Designing a minibinder for a Halorubrum ejinorense halobacterial output domain-containing protein

Target sequence: MIPTPSSDSTKQCETVTTSIVESIADHKGIDSGELDIVLADYIEPDAVKQLARHSDNSWRLQFELSTHRVTVRGDGGVLVDGQLEHNWVSD

Starting binder, 90 residues: GRRRERRREEFLELIELIRAAILLSKNPKTRVWMFGGGAEEEEGDDERAAIASMYAYVRKTFEEYGDDEEARELVDEVISEVEEVIRRRA

Computed backbone of the complex, before any changes:
Amino acid sequence: MIPTPSSDSTKQCETVTTSIVESIADHKGIDSGELDIVLADYIEPDAVKQLARHSDNSWRLQFELSTHRVTVRGDGGVLVDGQLEHNWVSD
Amino acid sequence: GRRRERRREEFLELIELIRAAILLSKNPKTRVWMFGGGAEEEEGDDERAAIASMYAYVRKTFEEYGDDEEARELVDEVISEVEEVIRRRA
């Protein structure tokens, strides 16, 4: 039995949505707890999590909030309005 | 045997990735690019480039797995879904 728990895609799936929210908050200069958005109003979180199961450079996602553009890269980068804020992939 | 089962599992995972990208692409404010390691990786950042990359990725996936009739039916269905997204966003 392998004693080391897998850093599997399930944990990265949950990490990606948190990283998106944190990236938006960081870009705005506020704490994520102060951010007044519901991600599901702008993008289907389950579909984003499904993309995150494939943490490689084979895809790129771009979506818009009301006044910001968010880019999520398959290799882990999260950009808000073109500025790299976070990385959702653990090394 | 085992090699074929692993390969089929990989194919189904790729199909799941493609279907997620299609679902996201139904929102006109959302764009998904898929990069298949081909000549189209340097396409632009606009909606047409994103859709073209997805279509190319699906076709490349079909080339790798197209000998399996069940896989072929799934790819044809996915291609139809991509084409429908193109029609809606025209």
């Amino acid at each position: 039995m392998i004693p080391t728990p897998s850093s599997d895609s399930t944990k990265q799936c949950e990490t990606v949505t948190t990283s998106i929210v944190e990236s938006i908050a960081d870009h705005k200069g506020i704490d994520s707890g102060e951010l007044d958005i519901v991600l599901a109003d702008y993008i289907e979180p389950d579909a984003v999590k499904q993309l995150a199961r494939h943490s490689d450079n084979s895809w790129r996602l771009q979506f818009e909030l009301s006044t910001h553009r968010v880019t999520v890269r398959g290799d882990g980068g999260v950009l808000v309005d073109g500025q790299l804020e976070h990385n959702w992939v653990s090394d | 045997g085992r090699r074929r089962e692993r390969r089929r599992e990989e194919f189904l995972e790729l199909i799941e990735l493609i279907r997620a990208a299609i679902l996201l692409s139904k929102n006109p404010k959302t764009r998904v690019w898929m990069f298949g390691g081909g000549a189209e990786e340097e396409e632009g950042d606009d909606e047409r480039a994103a859709i073209a990359s997805m279509y190319a990725y699906v076709r490349k996936t079909f080339e790798e797995y197209g000998d399996d009739e069940e896989a072929r039916e799934l790819v044809d269905e996915v291609i139809s879904e991509v084409e429908e997204v193109i029609r809606r966003r025209a």

The site pairs a helical face of the target, including A47, Q50 and L51, with a strand running through W59 to E64. The binder's first helix lays L17, A20 and L24 against that face, while its residues 29 to 35 run alongside the strand, making backbone hydrogen bonds. All structures and outcomes here are computed from modeled complexes rather than measured. Every swap is in the binder, and each candidate is compared with the baseline, the best design so far.

1. Does K29M+F35W damage binding? It doesn't; predicted binding is stable, and the baseline stays. M29 keeps its backbone bond to the target's E64 and adds side-chain packing there. W35 covers the target's S58, W59 and R60 as phenylalanine did, adding a hydrogen bond to S58. The extra contacts bring no clear benefit.

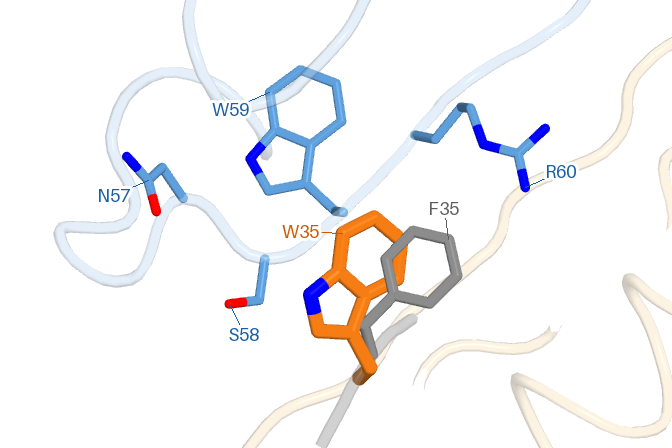
F35W beside target N57, S58, W59 and R60, with the old side chain gray, the new one orange and target residues blue. Each close-up shows one of several predicted models, with close polar atoms joined by dashes; the discussion ignores those that don't recur across predictions.

2. Is binding enhanced by T30V+M34Q? No, it is predicted to fall sharply. V30 adds the target's I43 to threonine's contact with F63, while Q34, like methionine, only grazes the target. Elsewhere, binder L24 loses I43 and F35 loses its backbone bond to S58, so disturbed neighbors may be the cost.

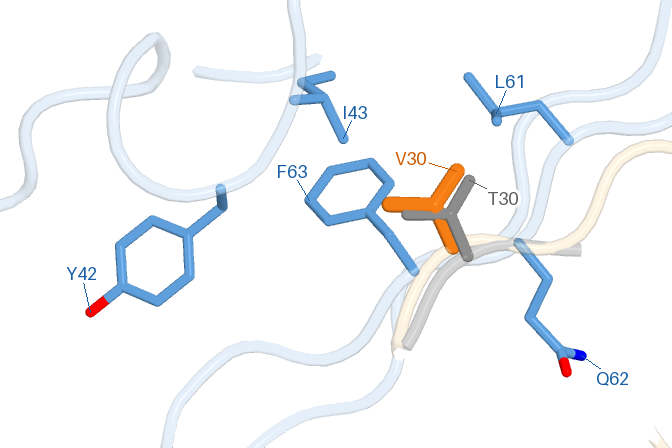
T30V with target I43, L61 and F63.

3. What would you expect from T30L+W33H? Expect weaker binding, likely. L30 reaches the target's I43 and L61 as well as F63. H33 keeps its backbone bond and packing with target R60, but the smaller ring no longer covers Q62, a loss that may outweigh the new hydrophobic contacts.

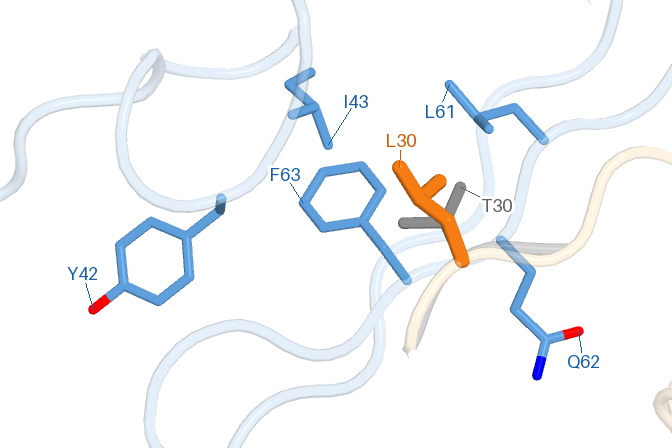
T30L with target I43, L61 and F63.

4. Does R31H+M34L harm binding? It doesn't; the prediction holds steady, and the baseline is kept. Position 31 bonds to the target's Q62 through its backbone, which histidine supplies just as arginine does. L34, like M34, hardly meets the target's S58 and W59.

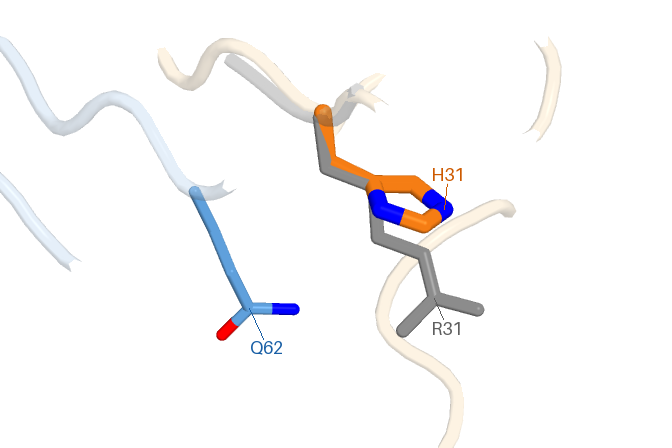
R31H beside target Q62.

5. Does E16Y+K29M+W33D strengthen binding? No, predicted binding is far weaker, and the model cannot place the binder reliably. K29M was tolerated in candidate 1, so suspicion falls on the other swaps. Y16 adds bulk near the target's Q50, and D33 removes the broad ring that lay over R60 and Q62.

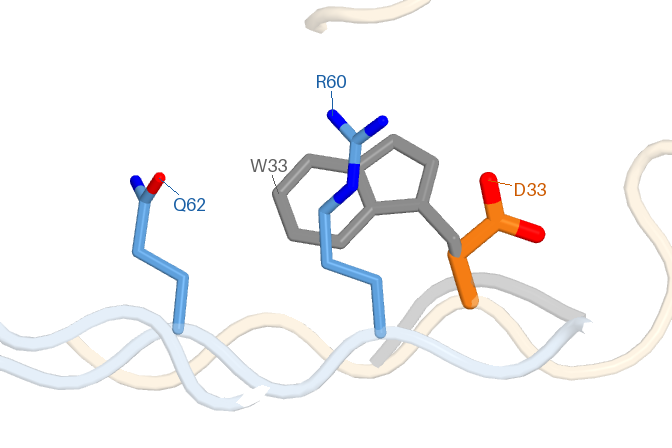
W33D with target R60 and Q62.

6. What should happen with A20Y+L24W+F35H? Expect much weaker binding, with no dependable pose. In the baseline, A20 sits against the target's A47 and Q50, and L24 against I43, A47 and L51. Large rings may not fit between these helices, though H35 also changes the packing along the target's strand.

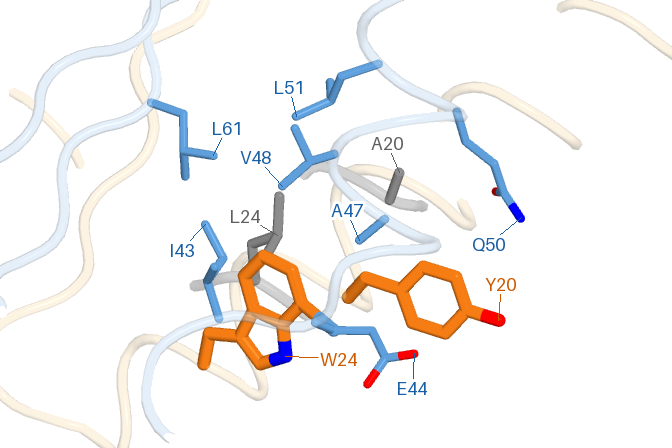
L24W and A20Y with target I43, A47, Q50 and L51.

7. Is A20H+L24Y+R31L harmful? It is; predicted binding suffers. H20 keeps the target's A47 but loses Q50, and Y24 holds none of leucine's contacts steadily. L31 preserves the backbone bond to target Q62, so the likelier trouble is bulk on the binder's helix.

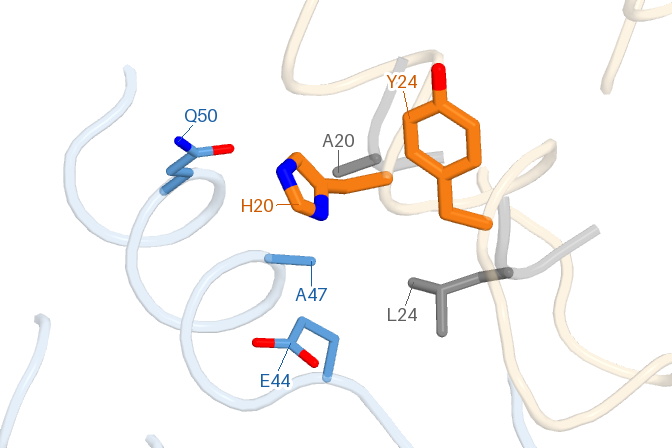
A20H and L24Y near target E44, A47 and Q50, with the old binder overlaid on the new pose.

8. Is binding enhanced by L17F+F35W? Yes, the prediction improves, and this becomes the baseline. F17 retains leucine's contacts with the target's L51 and H54 and extends to W59, plausibly filling a hydrophobic space between helix and strand. W35 keeps phenylalanine's contacts. Candidate 1 gained nothing with F35W, which points toward F17, although neither swap is tested alone.

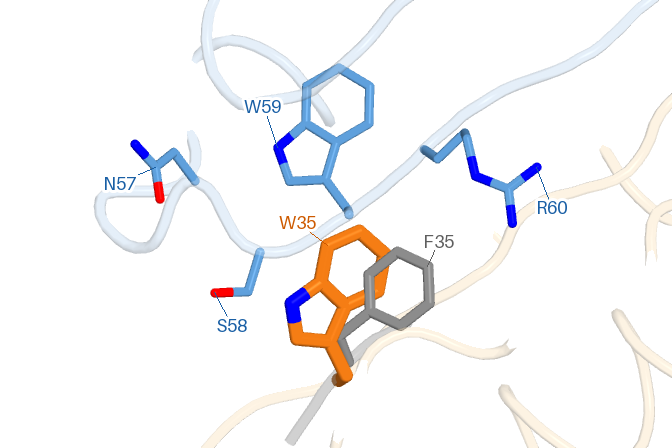
F35W with target N57, S58, W59 and R60.

9. What would you predict for R31H+E41P? Expect roughly unchanged binding, so the baseline stands. H31 again keeps the backbone bond to the target's Q62. P41 gains a backbone bond to target R60, and binder E40 forms salt bridges with R60 and R73. Such exposed polar contacts compete with water, which may limit their value.

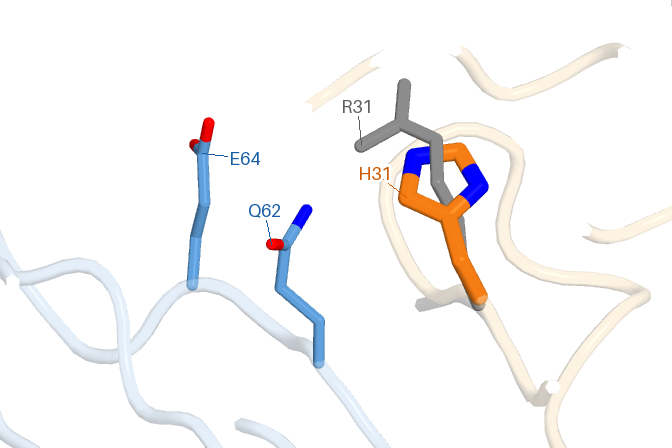
R31H with target Q62 and E64.

10. Does E16L+A20M+L24M damage binding? It does; predicted binding collapses, leaving no trustworthy pose. All three positions faced the target's helical patch, E16 at Q50 and the others around A47. Methionine is much longer than alanine and may crowd position 20, but the swaps cannot be separated here.

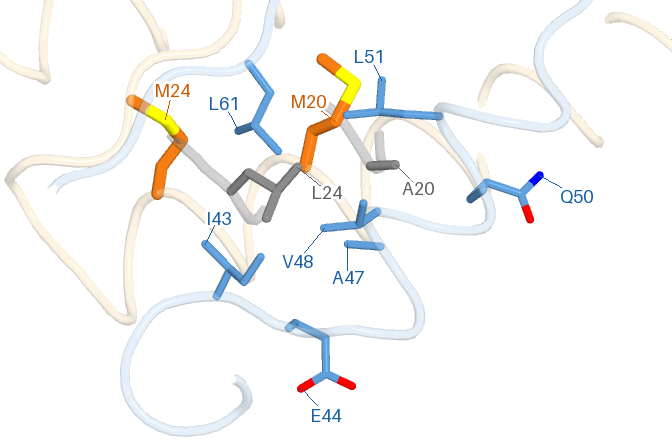
L24M and A20M with target I43, A47, Q50 and L51.

11. Does L24I+V32Y+Y57M improve binding? No, predicted binding is diminished. I24 adds the target's V48 and L61, Y32 engages R60 and Q62, and M57 makes no lasting contact. Meanwhile binder T30 loses target F63, and W33 loses its backbone bond to R60. The new contacts seem to come at the expense of the original strand pairing.

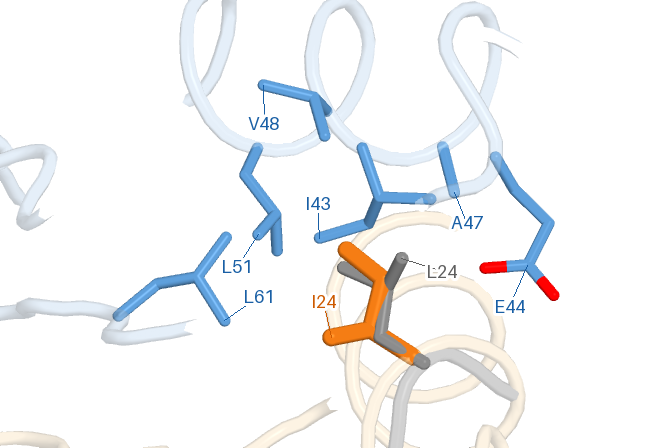
L24I with target I43, A47, V48, L51 and L61.

12. What would you expect from E16W+F17L? Probably much weaker binding. Returning to L17 gives up the target's W59, and W16 only brushes Q50, where glutamate had packed. Either could contribute, and these modest contact changes do not fully explain so large a drop.

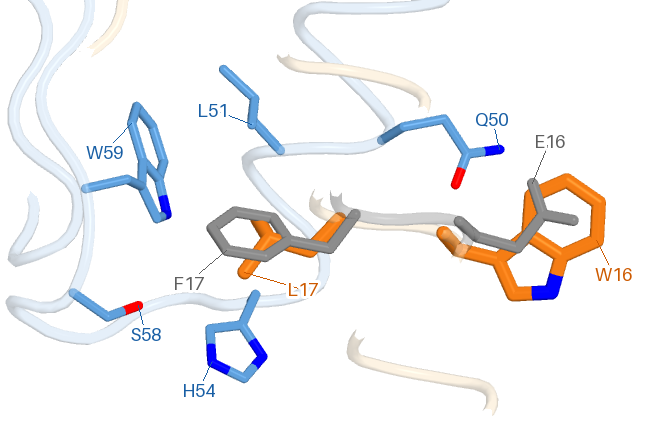
F17L and E16W with target Q50, L51, H54 and W59.

13. Does F17E+Y57K hurt binding? It does, according to the prediction. E17 keeps only the target's H54, losing L51 and W59, whose hydrophobic surfaces are poor partners for a carboxylate. K57 forms a salt bridge with target D56, apparently too little to compensate.

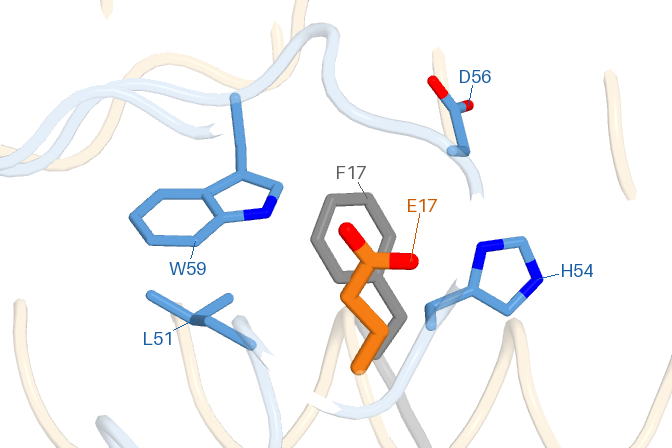
F17E with target L51, H54, D56 and W59.

14. Is binding enhanced by F17K+W33Y? No, it is predicted to weaken. K17's long chain still packs on the target's L51, H54 and W59, and it adds a hydrogen bond to D56's backbone. Y33, however, loses target Q62, and binder D45 trades its salt bridge from R60 to R69. Either those changes or a charge near hydrophobic residues could be responsible.

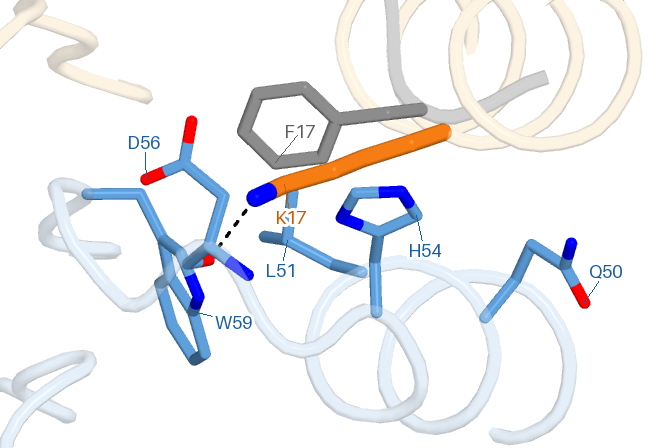
F17K with target L51, H54, D56 and W59.

15. What should follow from T30I+W33Q+W35T? Expect weaker binding, likely. I30 adds the target's I43. Q33 and T35 keep their backbone bonds but lose the tryptophans' packing on target S58, W59, R60 and Q62, and binder D45 again leaves R60. Backbone pairing seems to benefit from rings lying over it.

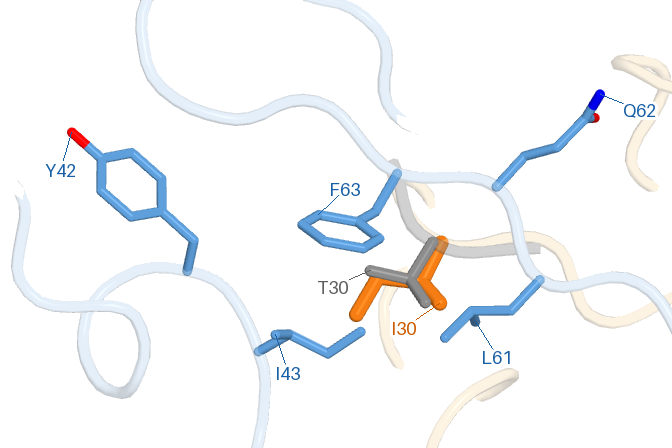
T30I with target I43, L61 and F63.

16. Does E13A+E42P+A52L damage binding? It doesn't; predicted binding improves, and this becomes the baseline. Positions 13 and 52 have no steady target contact before or after. P42 gains a backbone bond to the target's R60, which glutamate only skimmed. Proline may steady this loop, and alanine and leucine suit helices, but the contacts do not establish which swap helps.

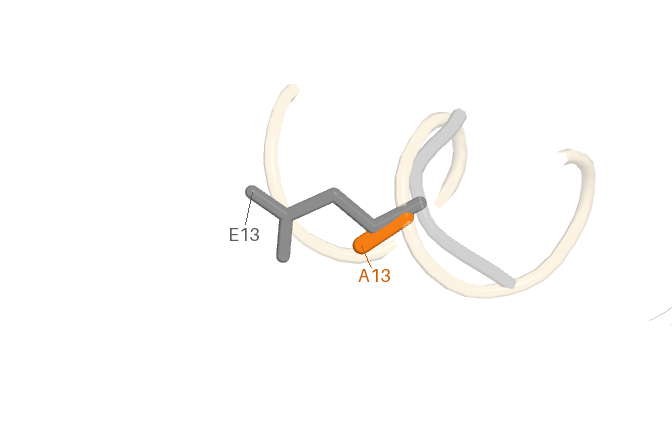
E13A, with no target residue close enough to be drawn.

17. Does L24A+M34D strengthen binding? No, the prediction is far poorer, with no reliable placement. Alanine is probably too short to replace leucine against the target's I43, A47 and L51. M34 had little target contact, but aspartate is a poor strand former and may unsettle the binder itself.

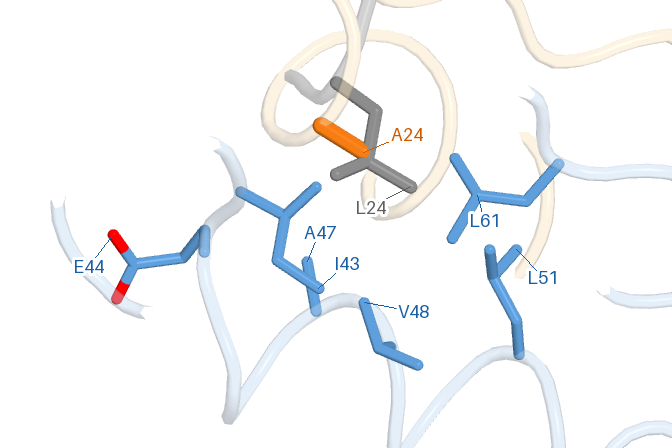
L24A with target I43, A47, V48 and L51.

18. What would you expect from F17S+L24M? Expect roughly unchanged binding; the baseline remains. S17 loses the target's L51 and W59 but hydrogen-bonds to H54. M24 keeps leucine's contacts and adds target V48 and L61, perhaps offsetting that loss. A ring at 17 is thus dispensable in this combination, and L24M alone is unlikely to explain candidate 10.

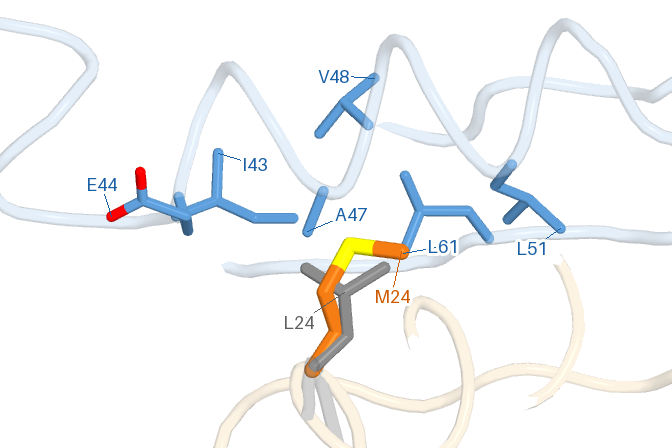
L24M with target I43, A47, V48, L51 and L61.

19. Does F17I+L24Q+E41R harm binding? It does; predicted binding drops steeply. The binder adopts a different pose, with I17 on the target's A47 and L51, away from H54 and W59. Polar Q24 finds no steady partner. R41 hydrogen-bonds to target Q62, but loses glutamate's salt bridges with R60 and R73 and sits near the like-charged R69. Both hydrophobic fit and charge matching probably suffer.

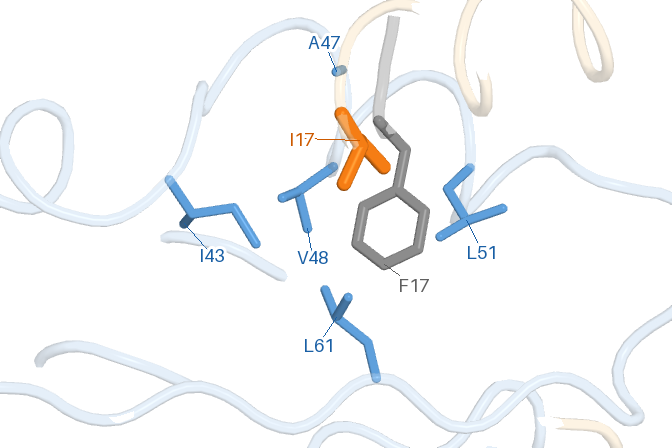
F17I with target I43, A47, V48, L51 and L61, the old binder overlaid on the new pose.

The best design overall is candidate 16, carrying E13A+L17F+F35W+E42P+A52L. Its predicted binding is far better than the starting binder's, and its interface is modeled with confidence.

Final sequence: GRRRERRREEFLALIEFIRAAILLSKNPKTRVWMWGGGAEEPEGDDERAAILSMYAYVRKTFEEYGDDEEARELVDEVISEVEEVIRRRA

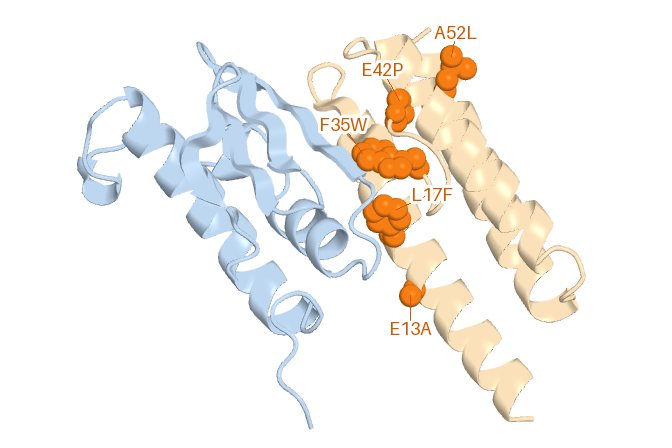
The final complex, target pale blue and binder pale orange, with side chains that differ from the start as orange spheres.

So what does this target want? Since swaps always come in groups, each preference is an inference. On the binder's helix, the predictions favor phenylalanine at 17 against the target's L51, H54 and W59, a small alanine at 20 against A47 and Q50, and a medium hydrophobic side chain at 24 against I43, A47 and L51. Leucine serves there, and methionine is tolerated alongside S17.

Along the target's strand, they favor intact backbone pairing, with binder T30 against F63, tryptophan at 33 over R60 and Q62, and phenylalanine or tryptophan at 35 over S58 to R60. The side chain at 31 has more freedom. In the following loop, the best design uses acidic E41 and D45, together with P42's backbone, to engage target R60, and E41 also reaches R73.

The predictions argue against larger residues at 20; aromatic, tiny or polar ones at 24; smaller ones at 33; and polar ones at 34. Candidates with hydrophobic replacements for E16 or T30, or a charge at 17, also fare worse. Additional contacts alone are a poor guide, especially when they displace those already holding the helix and strand in place.